Editing a minibinder against methionine–tRNA ligase

Target, methionine–tRNA ligase from Actinomycetes (possibly a single domain): MAAKLALPKKVFAHGWLLVGGEKMSKSKLTGIAPSDITDHFGVDAFRYYFMRAIPFGSDGSFSWEDMAARYTSELANDFGNLASRLAAMVEKYCDGILPNPAKDEELASALSKTVESADKAIVALDFQGGINAIMDFCKAVNGYVTIQQPWVVAKDESKKSELDAILYNTAESLRALAILLHPVMPLSTSKLWSYLGAEGSLGPIGSQRISDVAKWGQLKGGSKIIKGDILFPRLPDIES

Starting binder, 78 residues: MKEKYEFTEEEIDDLVEYALELSPELTAEEFKKLFKKAITSANDEGMSAEEIKDELEDLAIEWAFGIGNGDYEEILNQ

The predicted pose of the binder on its target:
Amino acid sequence: MAAKLALPKKVFAHGWLLVGGEKMSKSKLTGIAPSDITDHFGVDAFRYYFMRAIPFGSDGSFSWEDMAARYTSELANDFGNLASRLAAMVEKYCDGILPNPAKDEELASALSKTVESADKAIVALDFQGGINAIMDFCKAVNGYVTIQQPWVVAKDESKKSELDAILYNTAESLRALAILLHPVMPLSTSKLWSYLGAEGSLGPIGSQRISDVAKWGQLKGGSKIIKGDILFPRLPDIES
Amino acid sequence: MKEKYEFTEEEIDDLVEYALELSPELTAEEFKKLFKKAITSANDEGMSAEEIKDELEDLAIEWAFGIGNGDYEEILNQ
Repeated sequence: MAAKLALPKKVFAHGWLLVGGEKMSKSKLTGIAPSDITDHFGVDAFRYYFMRAIPFGSDGSFSWEDMAARYTSELANDFGNLASRLAAMVEKYCDGILPNPAKDEELASALSKTVESADKAIVALDFQGGINAIMDFCKAVNGYVTIQQPWVVAKDESKKSELDAILYNTAESLRALAILLHPVMPLSTSKLWSYLGAEGSLGPIGSQRISDVAKWGQLKGGSKIIKGDILFPRLPDIES
Repeated sequence: MKEKYEFTEEEIDDLVEYALELSPELTAEEFKKLFKKAITSANDEGMSAEEIKDELEDLAIEWAFGIGNGDYEEILNQ
């Protein structure tokens, strides 16, 4: 009976592992060793690409060009650098301290819809669709910051509470993204969890439940946001 | 202060590194061109070095979220 609350998380994580691990052992990447890919892109990007670009149960072909393009656009720009941008803004505008909780109703609603869509997709073994839903939310968070223009709001001391709300909502969205992406990219999301100061207030990322992820306002104000390593750094050209 | 502050290449390179950590879309050379143009404009307006650096950091953050929106395409094509 108590296991019912943990079942969606286990199915979600189990599905990722099956595709990543099983696909790798049964799939034949003609002329390409998996270590060649992971040495260049890292293990997290490799797991992401195989689940994002290769439909479950098919032998889809690997493309260096497609993987490099997705790495730069989806992992580096949309996800990884969003964390770097948050850290820069909190450092500059809030002295490195996360502001008190706020709630943007459209972001919170988008997160709830994202969790529902991703869960349905994973249960149906549509891992591509599940990751796409999560990354659409990541894009929505970037768009939210672009529309809110915190670099403009920060210039008006009377708008301090508006600025704080923008930064909190961005950090809270990254909390959710870290949990949702953790089964696919455990190394990068564990770093993000630490950079958000989330372990102190919420515990380790591995104890987080998918069923709770859409409950908005879990990050507490007052924690230090850490400027850490770039999660998905620029890569040298493979052809040199 | 009445004299224009001349940013050193190291100071400009530090600003470029800041921008590179926020966005994968422009090269170091492209960011350097943007920063040099912005510094020239800010000096012409009489801003102090600290005011200029603060504004350039805000610009780097803005560029990271909206590289395709800017007058910076015009600057990069010059």

The site was mostly helical. The binder's third helix laid Ile61 and Phe65 against a largely hydrophobic patch around target Met89 and Trp151, while its acidic residues paired with target Lys92 and Lys155. The end of the binder's first helix and the following loop met a more polar surface, including target Asn77, Asn81, Arg85, Lys227 and Arg234.

All structures and outcomes here were computed by a predictive model rather than measured. Each variant was compared with the template, the best design up to that point, which was initially the starting binder.

1. With E21L and L26D, computed binding went down. In the binder's first helix, Leu21 still lay against target Ile230 but could not form the glutamate's salt bridge to Lys227. In the loop, Asp26 lost the backbone hydrogen bond to target Arg234, as did binder Ser23. Either edit could have been responsible.

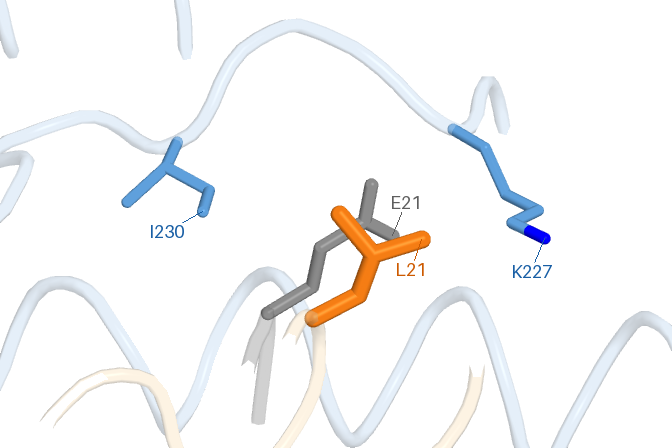
E21L beside target Lys227 and Ile230, with the old side chain gray, the new one orange and target residues blue. Dashes in these pictures mark polar contacts in a single prediction; the text goes by what most predictions agree on, which may be fewer bonds.

2. L20Y and P24I left computed binding about level, and the template was kept. Binder Tyr20 gained packing and a backbone hydrogen bond with target Arg234, which leucine had only grazed. Binder Ile24 kept the proline's contacts with target Thr72 and Asn77 but lost those with Ala76 and Arg234. Gains and losses may have cancelled.

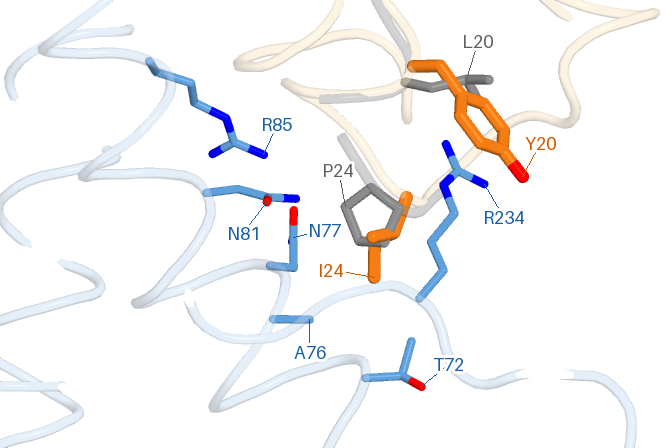
P24I and L20Y with target Thr72, Ala76, Asn77 and Arg234.

3. The loop edits S23I and P24H made the design far less likely to bind, by the model. Ile23 preserved the backbone bond to target Arg234. His24 left target Thr72 and Asn77 and hydrogen-bonded to Asn81 and the Phe232 backbone instead. Those polar bonds may have been a poor exchange for packing, though the contacts did not explain so large a drop.

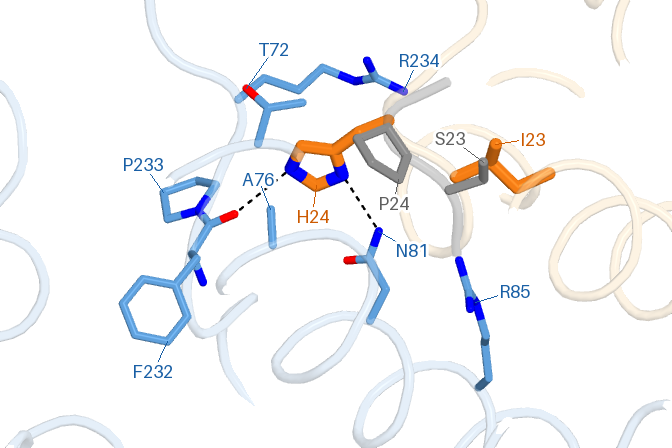
P24H and S23I among target Thr72, Asn81, Phe232 and Arg234.

4. S23A, E57I and F65L sent computed binding sharply down, and the model could not place the binder reliably. In the template, Phe65 had nestled among target Leu82, Arg85, Met89, Asn142, Val145 and Trp151, and binder Glu57 had paired with target Lys92. A smaller leucine might underfill that pocket, but the lost charge or the loop edit could also have contributed.

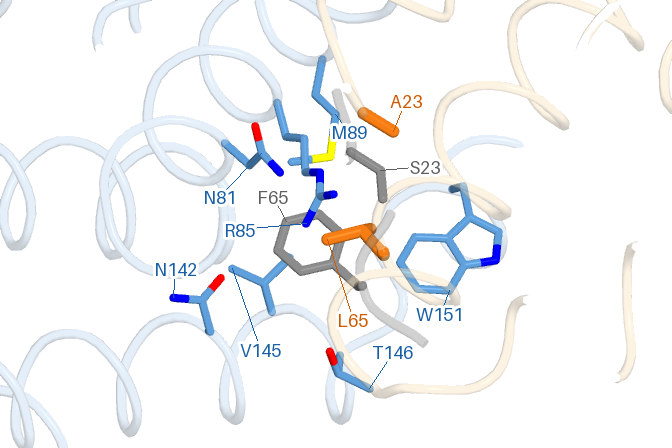
F65L and S23A with target Asn81, Arg85, Met89 and Trp151.

5. The variant carrying D54S, E62W and F65W was much less likely to bind, by the model. Its position was uncertain, so new contacts could not be read. Binder Glu62 and Phe65 had both touched target Trp151, and tryptophans there may have crowded the surface. D54S also removed a charge that had faced target Lys92.

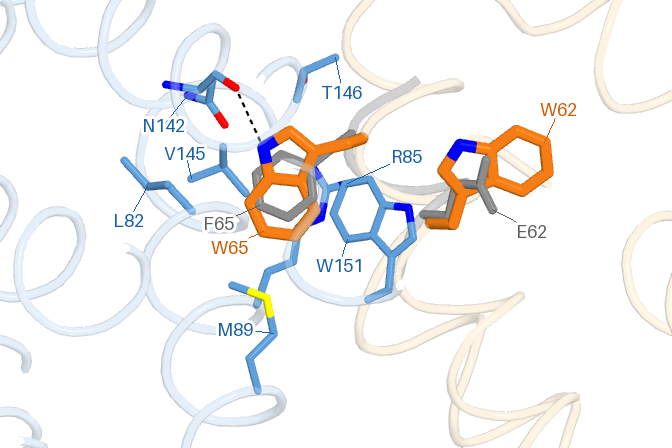
F65W and E62W near target Met89, Val145 and Trp151.

6. Computed binding fell steeply with E21V and F65L, and no dependable complex emerged. Valine could not pair with target Lys227, and leucine lacked the broad aromatic face that had met the hydrophobic pocket. The recurrence of F65L cast suspicion on it without isolating it.

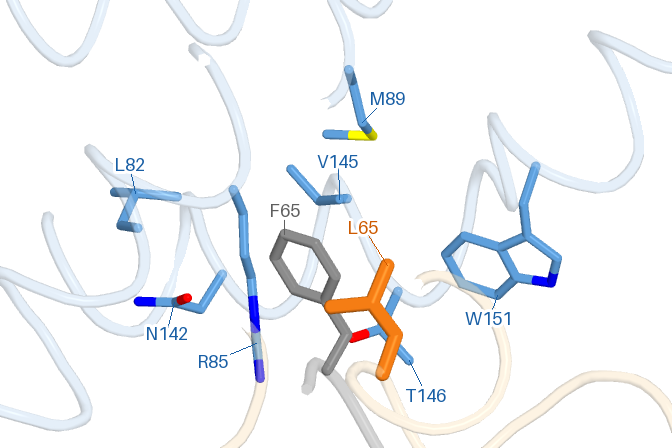
F65L amid target Leu82, Met89, Val145 and Trp151.

7. Together, E21Q, D54K and E57Q drove computed binding far down. The binding arrangement was unresolved. The original acids had formed salt bridges with target Lys227 and Lys92; glutamine is neutral, and a lysine at binder position 54 might repel target Lys92. Retaining binder Phe65 was evidently not enough.

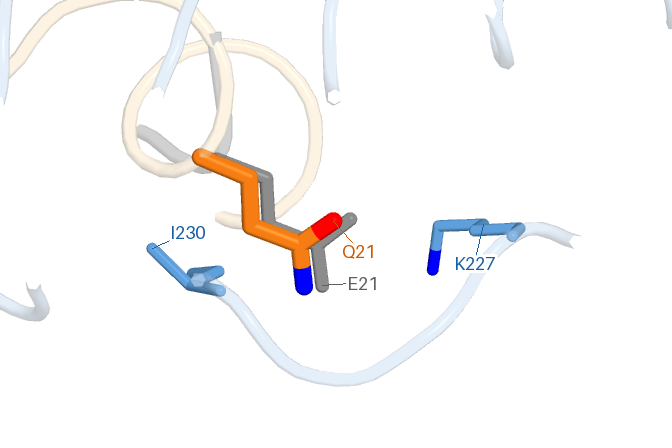
E21Q near target Lys227 and Ile230, with the variant laid onto the template's pose.

8. After E21T, E25Q and F31W, the design was about as likely to bind, by the model, and the edits were not kept. Binder Thr21 hydrogen-bonded to target Lys227, suggesting that a salt bridge there was dispensable. Binder Gln25 rested against target Asn77 where glutamate had made a hydrogen bond, and Trp31, in the binder's second helix, found no lasting contact.

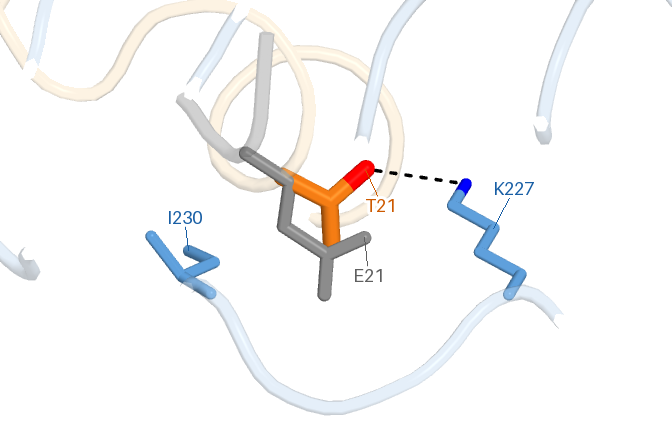
E21T next to target Lys227 and Ile230.

9. S23K with E55K made little difference to computed binding, so the template stood. Binder Lys23 hydrogen-bonded to target Asn77 but brought its positive charge close to Arg85. Binder Lys55 gave up the salt bridge to target Lys155, which therefore seemed either minor or offset by the loop's rearranged contacts.

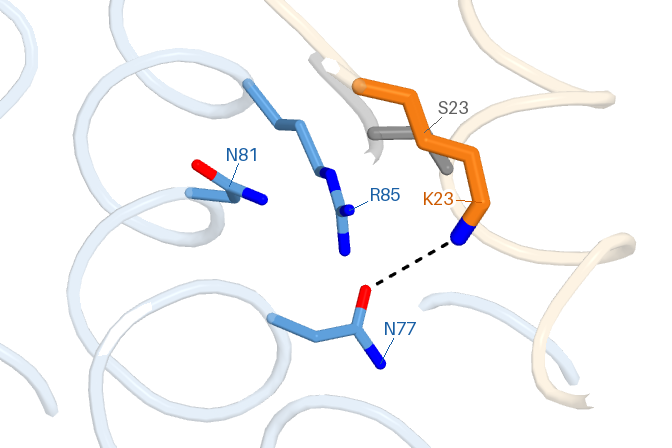
S23K with target Asn77, Asn81 and Arg85.

10. S23Y, E55W and D58W produced a large fall in computed binding, with no trustworthy placement. Binder Asp58 had formed salt bridges with target Lys92 and Lys155, hydrogen-bonded to Tyr93 and touched Trp151. Tryptophan could hardly reproduce that compact polar network, although the other bulky replacements might have shared the blame.

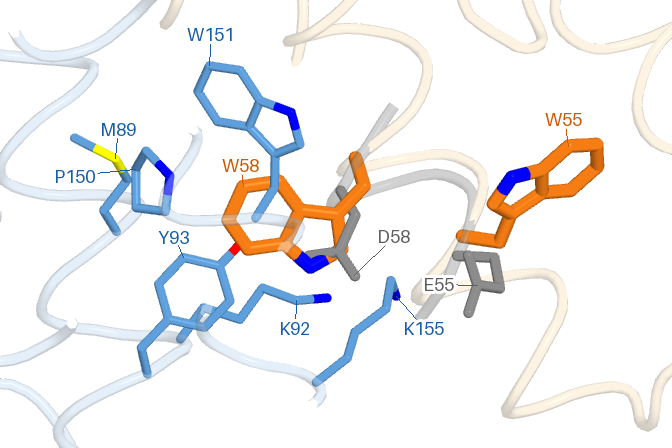
D58W and E55W, superimposed on the template's pose, near target Lys92, Tyr93, Trp151 and Lys155.

11. By the model, L20D, E21H and L22V made binding far less likely. No reliable structure showed the new contacts. At the end of the binder's first helix, Leu22 had leaned on target Ser84 and Arg85 while its backbone bonded to Asn81 and Arg85. Valine and aspartate suit helices less well than leucine and may have disturbed this geometry.

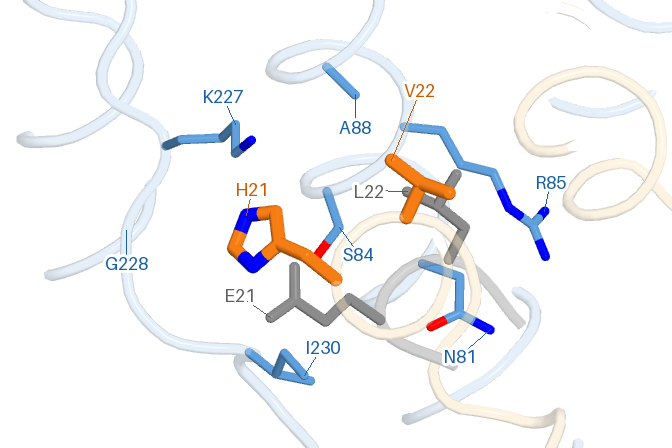
E21H and L22V beside target Ser84, Arg85, Lys227 and Ile230.

12. With L22E, P24T and F65E, computed binding dropped heavily and the model settled on no clear complex. Each edit put a polar side chain where a nonpolar one had packed. Burying a charge near target Met89 and Val145 was plausibly costly, but its share could not be separated.

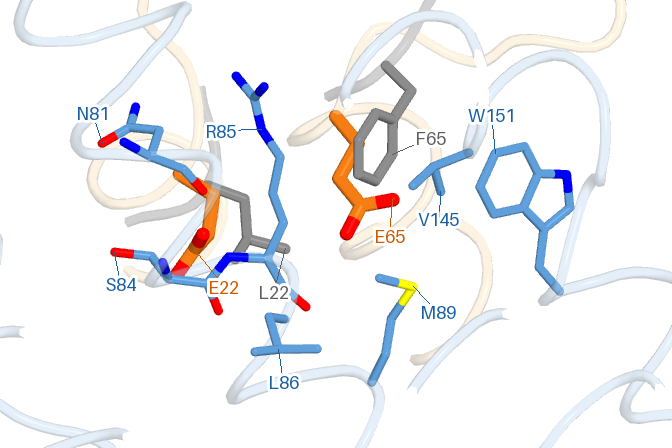
F65E and L22E, overlaid on the template's pose, with target Ser84, Arg85, Met89 and Trp151.

13. A64S and N69Q raised computed binding, and this variant became the template. In the binder's third helix, Ser64 kept the alanine's packing and backbone bond to target Arg85 and added a hydrogen bond through its hydroxyl. Binder position 69 made no persistent contact before or after. The serine was thus the likelier cause, offering arginine a polar partner with little added bulk, though it was not tested alone.

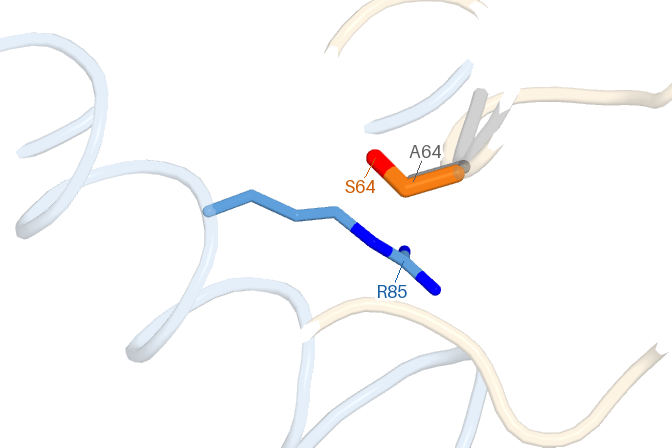
A64S beside target Arg85.

14. L26F and D58E took computed binding far below that of the new template. Binder Phe26 kept the backbone bond to target Arg234, although nearby loop contacts shifted. Binder Glu58 still touched target Trp151 but lost its links to Lys92, Tyr93 and Lys155. Since the charge was unchanged, the longer side chain probably misplaced the carboxylate; the loop edit may have added to the loss.

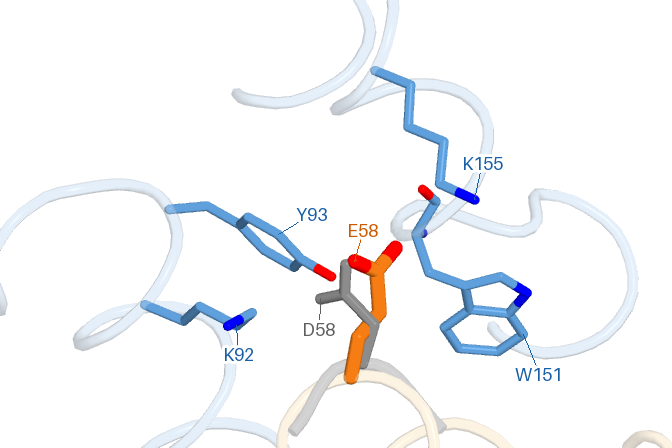
D58E among target Lys92, Tyr93, Trp151 and Lys155.

15. The combination of E25D, D58T and F65I was far less likely to bind, by the model, and could not be positioned with confidence. Binder Glu25 had only brushed target Arg234 in this template. The more plausible causes were the loss of the acid facing target Lys92 and of the ring in the hydrophobic pocket.

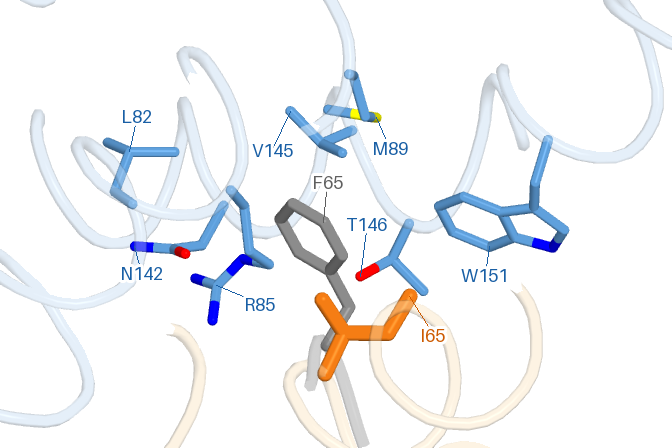
F65I with target Leu82, Met89, Val145 and Trp151.

16. D58N and E62H lowered computed binding. Binder Asn58, similar in size to aspartate but neutral, held on to target Tyr93 and Trp151 while losing the salt bridges to Lys92 and Lys155. Binder His62 added a hydrogen bond to target Trp151. The decline despite that bond suggested that charge, as well as length, mattered at position 58.

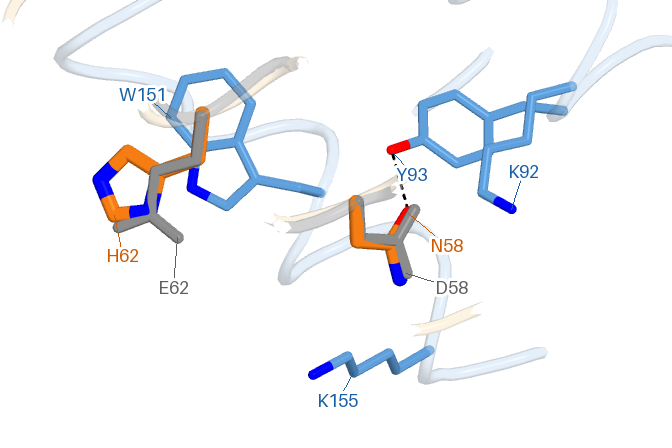
D58N and E62H near target Lys92, Tyr93, Trp151 and Lys155.

17. For E55L, D58T and F65R, computed binding went down greatly, leaving the binder's placement in doubt. The edits removed acids facing target Lys92 and Lys155 and introduced a positive charge at a mostly nonpolar pocket bordered by target Arg85. Either change was a plausible mismatch.

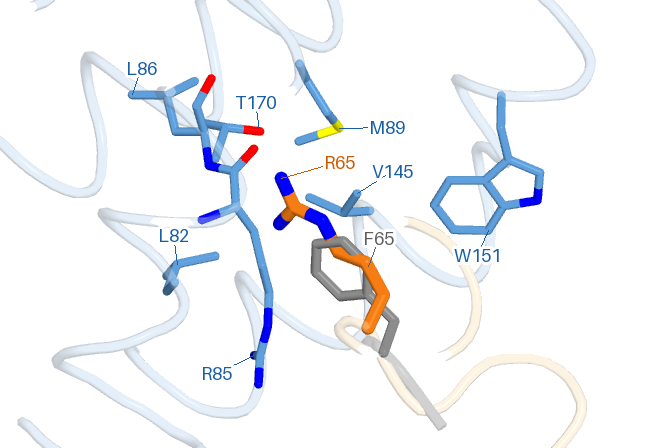
F65R, laid onto the template's pose, amid target Leu82, Arg85, Met89 and Trp151.

18. P24V, D54S and G66K made the design more likely to bind, by the model, and were carried forward. In the template, Pro24 had packed against target Thr72 and Asn77; valine also reached Ala76 and Arg234 and made a backbone bond to the latter. Binder Ser54 replaced the salt bridge to target Lys92 with a hydrogen bond, while binder Lys66 only skimmed target Thr146 and Gln149. Elsewhere, binder Gln69 gained packing against target Thr146, and binder Asp58 lost its bridge to target Lys155. The fuller loop packing may have helped, but no edit was isolated.

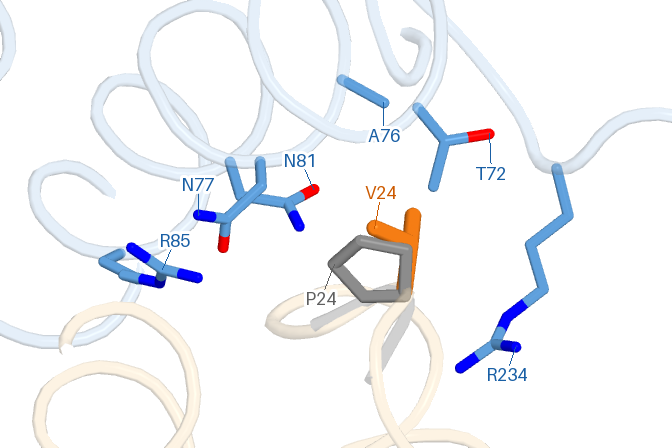
P24V with target Thr72, Ala76, Asn77 and Arg234.

The best design overall carried P24V, D54S, A64S, G66K and N69Q. Its computed binding was above that of the starting binder, and its interface was confidently predicted.

Final sequence: MKEKYEFTEEEIDDLVEYALELSVELTAEEFKKLFKKAITSANDEGMSAEEIKSELEDLAIEWSFKIGQGDYEEILNQ

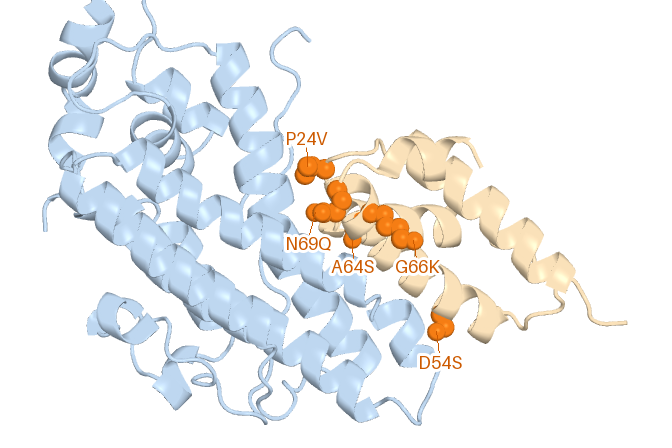
The final complex, with the target pale blue, the binder pale orange and side chains that differ from the start as orange spheres.

The predictions favored a binder anchored by its third helix, with Phe65 in the pocket around target Met89, Val145 and Trp151, and binder Ile61 packed alongside. They favored a short acid, Asp58, facing target Lys92 and Tyr93, with binder Glu57 also pairing with that lysine. A small hydroxyl side chain at binder position 64 suited target Arg85. On the polar surface, the preferred design kept binder Leu22, used a compact nonpolar valine at 24, and offered loop backbone hydrogen bonds to target Arg234. Individual salt bridges from binder positions 21, 54 and 55 appeared negotiable.

The predictions disfavored every variant that replaced binder Phe65, Asp58, Leu22 or Leu26, as well as the one that removed the acids at 21, 54 and 57 together. Because edits always came in groups, these preferences were inferences, best supported for the phenyl ring at 65 and the aspartate at 58.